# A two-helix minibinder against a molybdenum cofactor assembly chaperone

## The starting design

The starting design was a 67-residue minibinder that laid two helices against the nitrate reductase molybdenum cofactor assembly chaperone from Terriglobia.

Target sequence: MYQHLASLVSYPDPGLFLALEHCIQALAPEVPEAATLLEHFREVAGELGQDALEEAYIQMFEMQAETALYIGHQLFGEDWRRGTFMACLKERYQECGFSCGAELPDHASVILRFLEVEQPGPEKEELIGDCIVPALHKVLRAIEGKKTPYGNVLRALLLYLGAGCDGGTETEDLSCRPSSLSLFPILP

Starting binder sequence: SVVEAFNITEKLWHAEKINSRMLRREYRRARRNGDDGDYIELLEERIEIAKEIIETLESILSFLIDQ

Helix 1 ran from the target's W80 and M86, past the loop bearing E103 and L104, to an acidic stretch containing D51, E54, E55 and E62. Helix 2 met the same loop and the target's K90. All structures and outcomes here were computed, and none was checked by experiment.

Each variant was made from the best design so far, called the reference, and compared with it. Mutations always name binder residues.

## Helix 1 and the acidic surface

R25L replaced an arginine that lay against the target's D51 and formed a salt bridge with E55. It appeared beneficial to predicted binding, and the variant became the reference. The leucine rested on the target's D51 and E54, while the binder's N7 and K11 picked up polar contacts with the target's E78. Leucine favors helices and can cover the aliphatic parts of acidic side chains, which may have outweighed an exposed salt bridge.

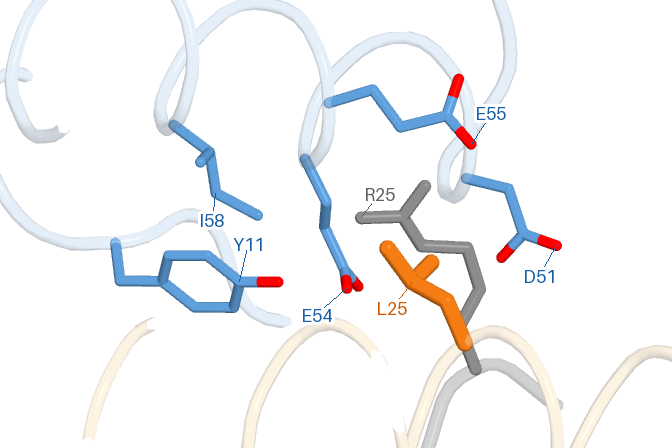
R25L among target residues Y11, D51, E54, E55 and I58, with the old side chain gray, the new one orange and the target's residues blue. In every panel, a dashed line is a polar contact in that particular model; the text counts only contacts that most of the models share.

W13R exchanged a tryptophan that contacted the target's Y70, E103 and L104. With this mutation, predicted recognition of the target deteriorated. The arginine hydrogen-bonded to Y70 and paired with E103 but no longer reached L104. Polar bonds were probably a poor substitute for the ring's broad nonpolar face.

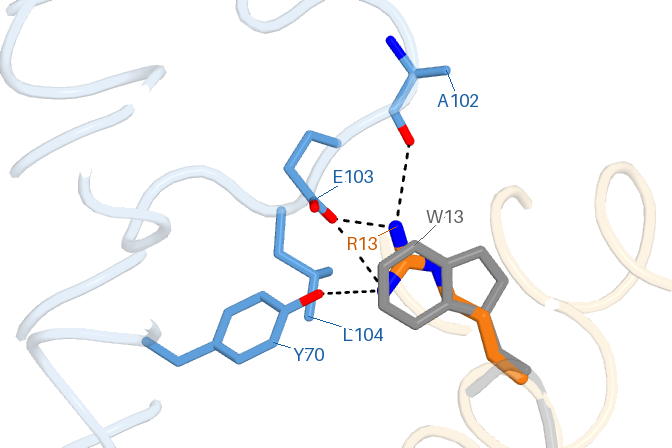
W13R beside target residues Y70, A102, E103 and L104.

M22E/L25S/L61I altered a methionine that grazed the target's I58, the leucine over D51 and E54, and a leucine against L104. This binder's modelled interaction was far weaker than the reference's. The pose shifted, and the new glutamate and serine only brushed the target's M63 and E55, respectively, although the isoleucine still met L104. Lost packing at position 25 and added negative charge near an acidic surface were both plausible causes.

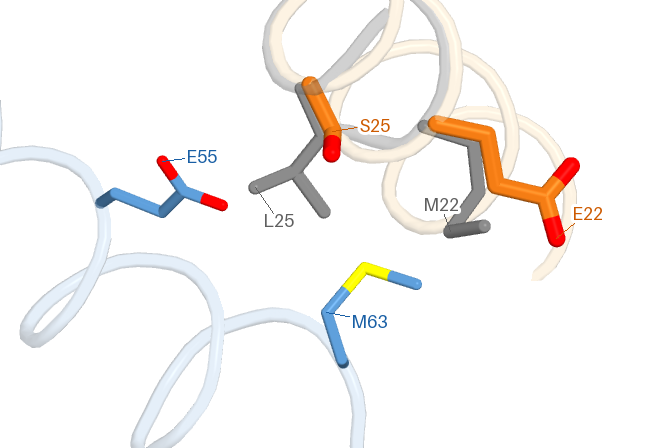
L25S and M22E near target residues E55 and M63, with the old binder laid onto the new pose.

K17R modified a lysine salt-bridged to the target's E103. The predicted consequence for complex formation was negligible. The arginine kept that bridge and also bonded to the target's E62 and Y70. Lysine apparently already supplied the useful charge.

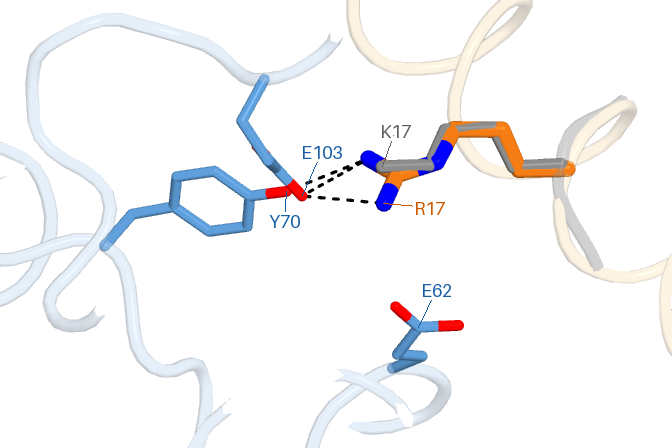
K17R with target residues E62, Y70 and E103.

## Around the target's K90 and I58

S62D changed a serine that hydrogen-bonded to the target's K90. It appeared inconsequential for computed binding and was not kept. The aspartate made a salt bridge and a backbone hydrogen bond with K90, perhaps gaining little because water competes for exposed charges.

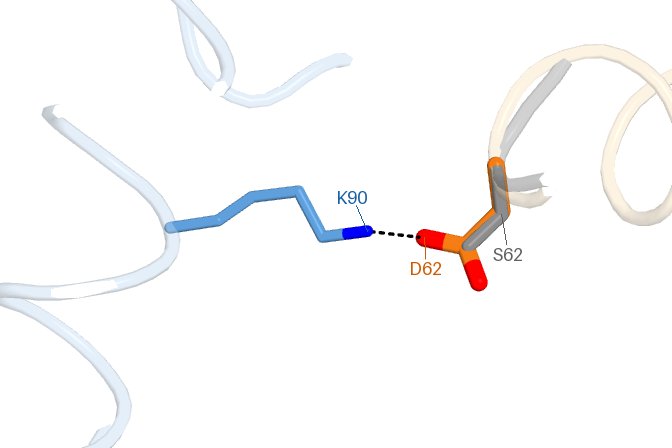
S62D next to the target's K90.

I18V shortened an isoleucine that sat against the target's I58 and E62. Predicted recognition continued essentially unaltered. The valine touched only E62, and the binder's E10 lost its contacts with the target's R82 and L104, suggesting some slack at both sites.

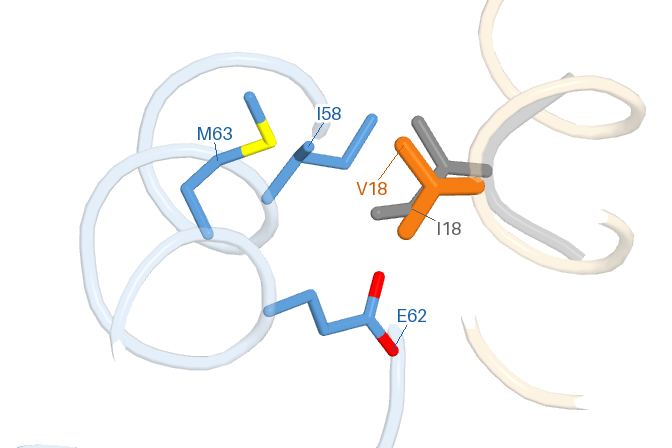
I18V with target residues I58, E62 and M63.

M22L swapped the methionine at the fringe of the target's I58. The modelled interaction matched the reference's. Leucine was just as peripheral, so the exchange probably altered little buried surface.

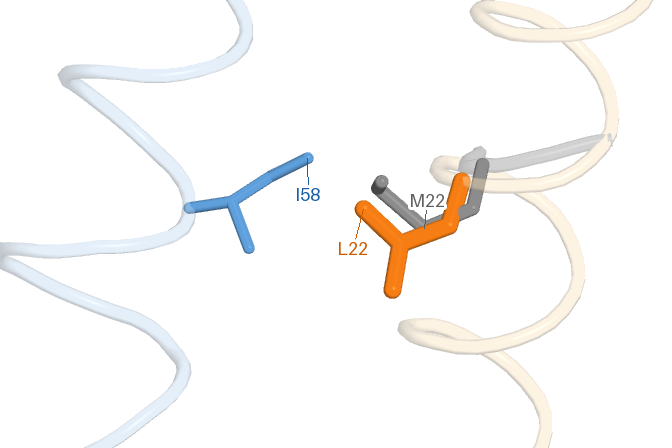
M22L near the target's I58.

H14K/R21L/D66E replaced a histidine that touched the target's E62 and bonded to its backbone, an arginine that lay across Y11 and I58 while pairing with E62, and an aspartate paired with K90. The predicted consequence was a large loss. The glutamate preserved the K90 bridge and the leucine still met Y11 and I58, but neither position 14 nor 21 held E62 any longer. Releasing that target residue was a likely cause, though no single mutation could be blamed.

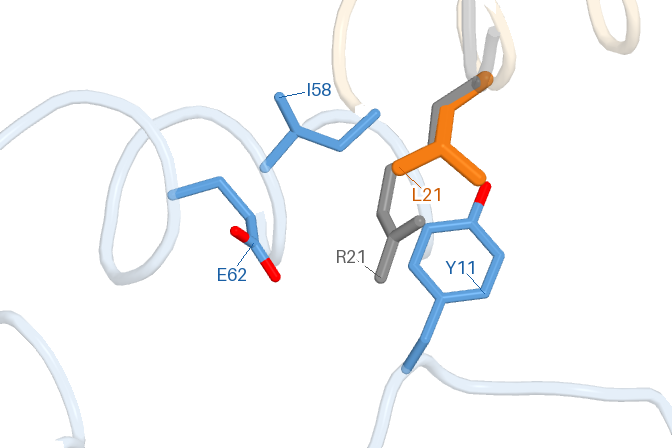
R21L among target residues Y11, I58 and E62.

## The target's loops and neighboring helices

E58Q removed the charge from a binder glutamate resting on the target's A102. It appeared to make no real difference to predicted binding. The glutamine hydrogen-bonded to the backbone of the target's E103 instead, apparently an even trade.

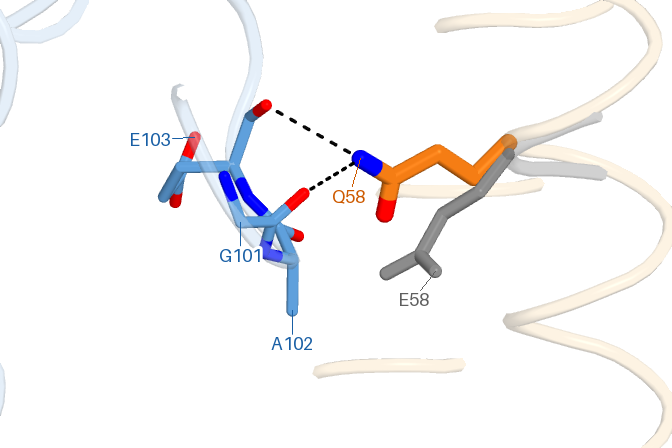
E58Q beside target residues G101, A102 and E103.

F6M replaced a phenylalanine seated on the target's M86. Computed recognition deteriorated. The methionine reached the target's G83 as well as M86, while the binder's E10 and I18 lost contacts. A rigid aromatic ring may have seated this end of the helix better than a flexible chain.

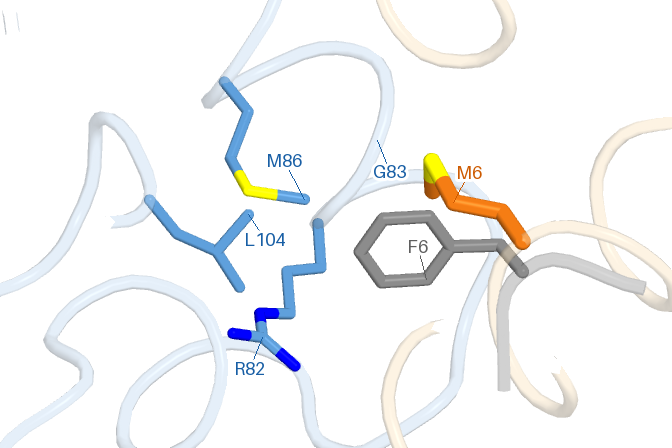
F6M among target residues R82, G83, M86 and L104.

E10M/I18L/L25I changed the glutamate that paired with the target's R82 and touched L104, the isoleucine on I58 and E62, and the leucine on D51 and E54. The predicted interaction was much weaker than the reference's. The three new side chains met the target's R82, M63 and E55, respectively, and the binder's K17 lost its bridge to E103. Beta-branched isoleucine may have fitted position 25 poorly, but the effects were not separated.

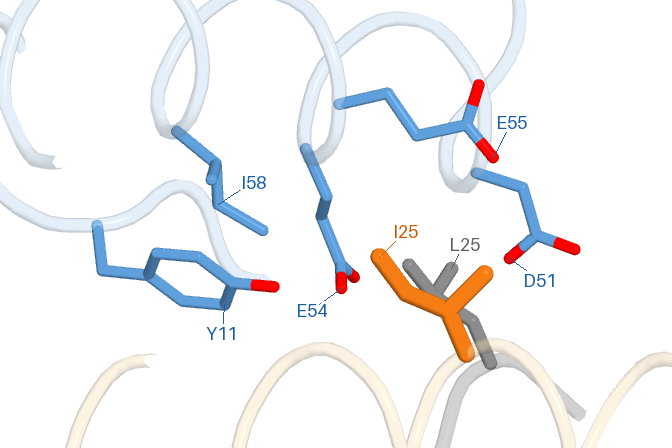
L25I with target residues Y11, D51, E54, E55 and I58.

V3S/H14Q/I18L altered a valine on the target's W80, the histidine at E62, and the isoleucine on I58 and E62. Together they made no appreciable difference to modelled complex formation. The serine and leucine touched the target only lightly, while the glutamine lay against Y70 and hydrogen-bonded to it. These positions seemed tolerant, making I18L a less likely sole cause of the preceding loss.

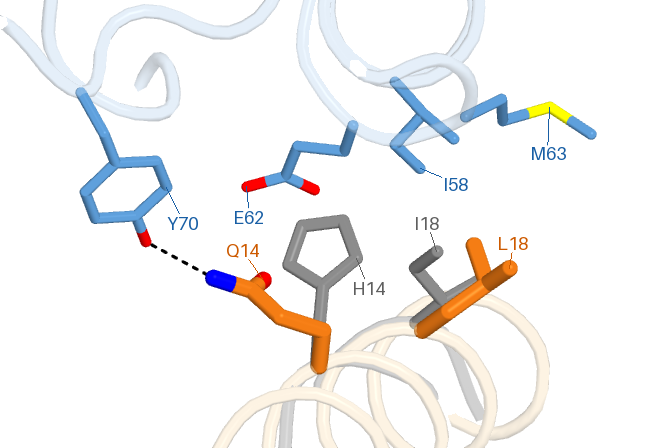
H14Q and I18L with target residues I58, E62, M63 and Y70.

K11H exchanged a lysine salt-bridged to the target's E78. It appeared neutral for predicted binding. Histidine hydrogen-bonded to the same glutamate, which evidently sufficed, even though the binder's E10 again lost its bridge to R82.

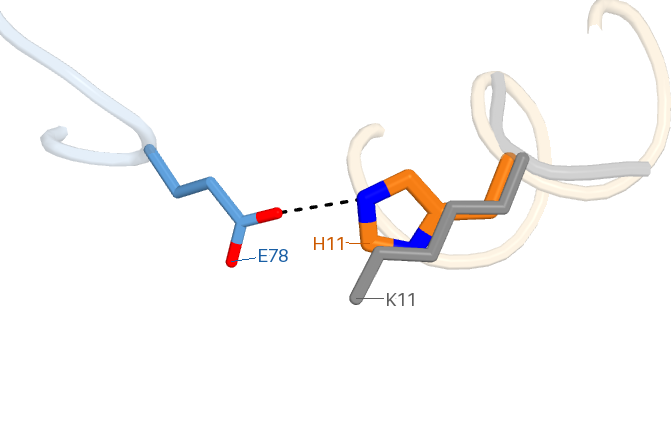
K11H next to the target's E78.

## Helix 2

D38G/E58L/S62D changed an aspartate with no lasting target contact, the glutamate on the target's A102, and the serine bonded to K90. Predicted recognition improved, and this variant became the reference. The glycine stayed clear of the target, the leucine rested on A102, and the aspartate paired with K90. Leucine plausibly suited the alanine's methyl group better than a polar side chain did, but its effect was not separated from that of D38G.

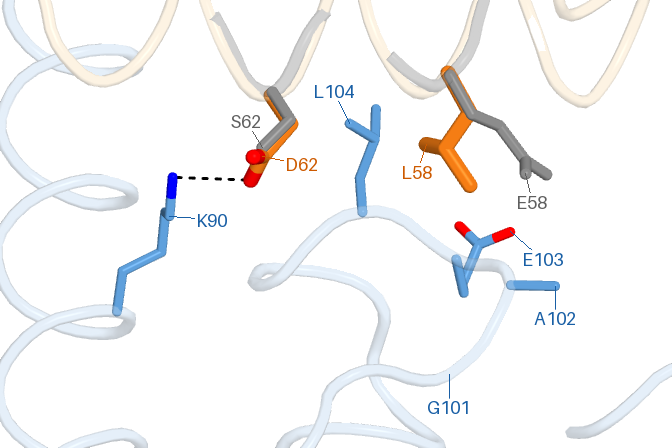
E58L and S62D with target residues K90, G101, A102, E103 and L104.

D62S reverted the aspartate paired with the target's K90. The computed interaction was on a par with the new reference's, so the aspartate stayed. Serine still hydrogen-bonded to K90, and the result suggested that the preceding gain had come from E58L, D38G or both.

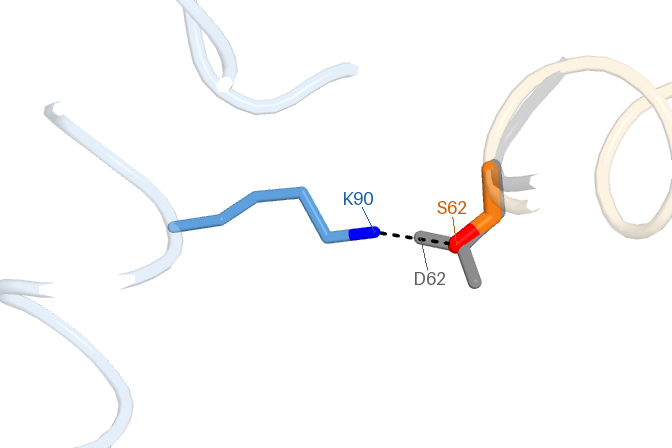
D62S beside the target's K90.

I54V trimmed a binder isoleucine that made no persistent contact with the target. It had no notable consequence for predicted complex formation. The valine also stayed off the interface, and the binder's fold presumably tolerated the missing methyl group.

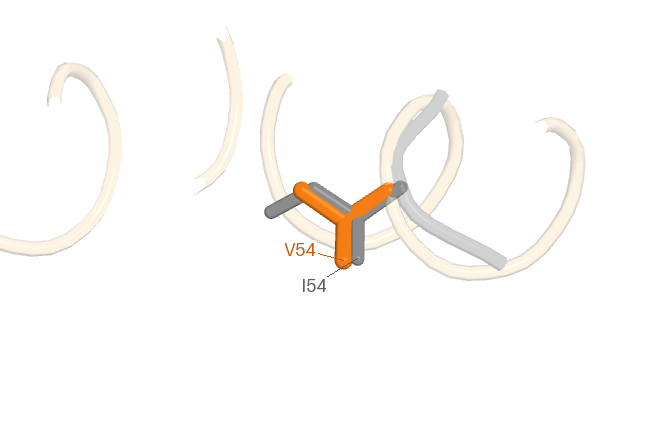
I54V, with no target residue close enough to be drawn.

## The complex as a whole

The best design carried R25L/D38G/E58L/S62D. Its interface was modelled with confidence, and its predicted binding was far better than the starting design's.

Final binder sequence: SVVEAFNITEKLWHAEKINSRMLRLEYRRARRNGDDGGYIELLEERIEIAKEIIETLLSILDFLIDQ

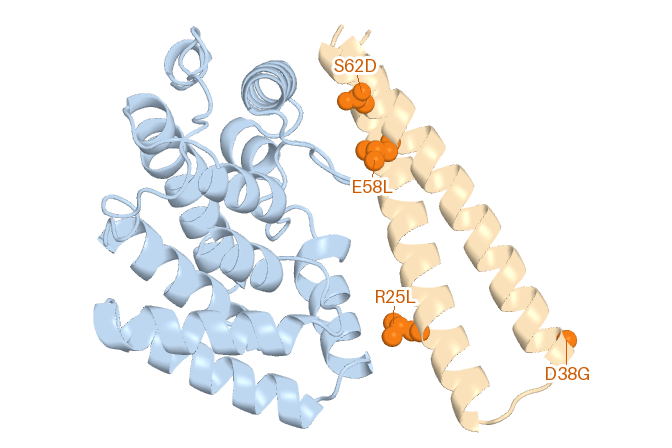
The whole final complex, with the target pale blue, the binder pale orange and the side chains that differ from the start as orange spheres.

The predictions favored aromatic side chains at binder positions 6 and 13, with phenylalanine over the target's M86 and tryptophan over Y70, E103 and L104. They also favored leucine at position 25, against the target's D51 and E54, and possibly at 58, against A102. The binder's L61 and I65 extended the nonpolar contact across the target's L104, M86 and P105, though neither was tested alone.

Around that packing, the favored design matched the target's charges. Binder K17 faced E103, R21 faced E62, R28 and R32 faced D51, and D66 faced K90. Positions 11, 17, 18, 22 and 62 accepted modest substitutions, and extra polar bonds alone brought no predicted gain. The changes to avoid were W13R and F6M and, less certainly because they came in combinations, serine or isoleucine at position 25, an acid at 22, and the loss of arginine at 21.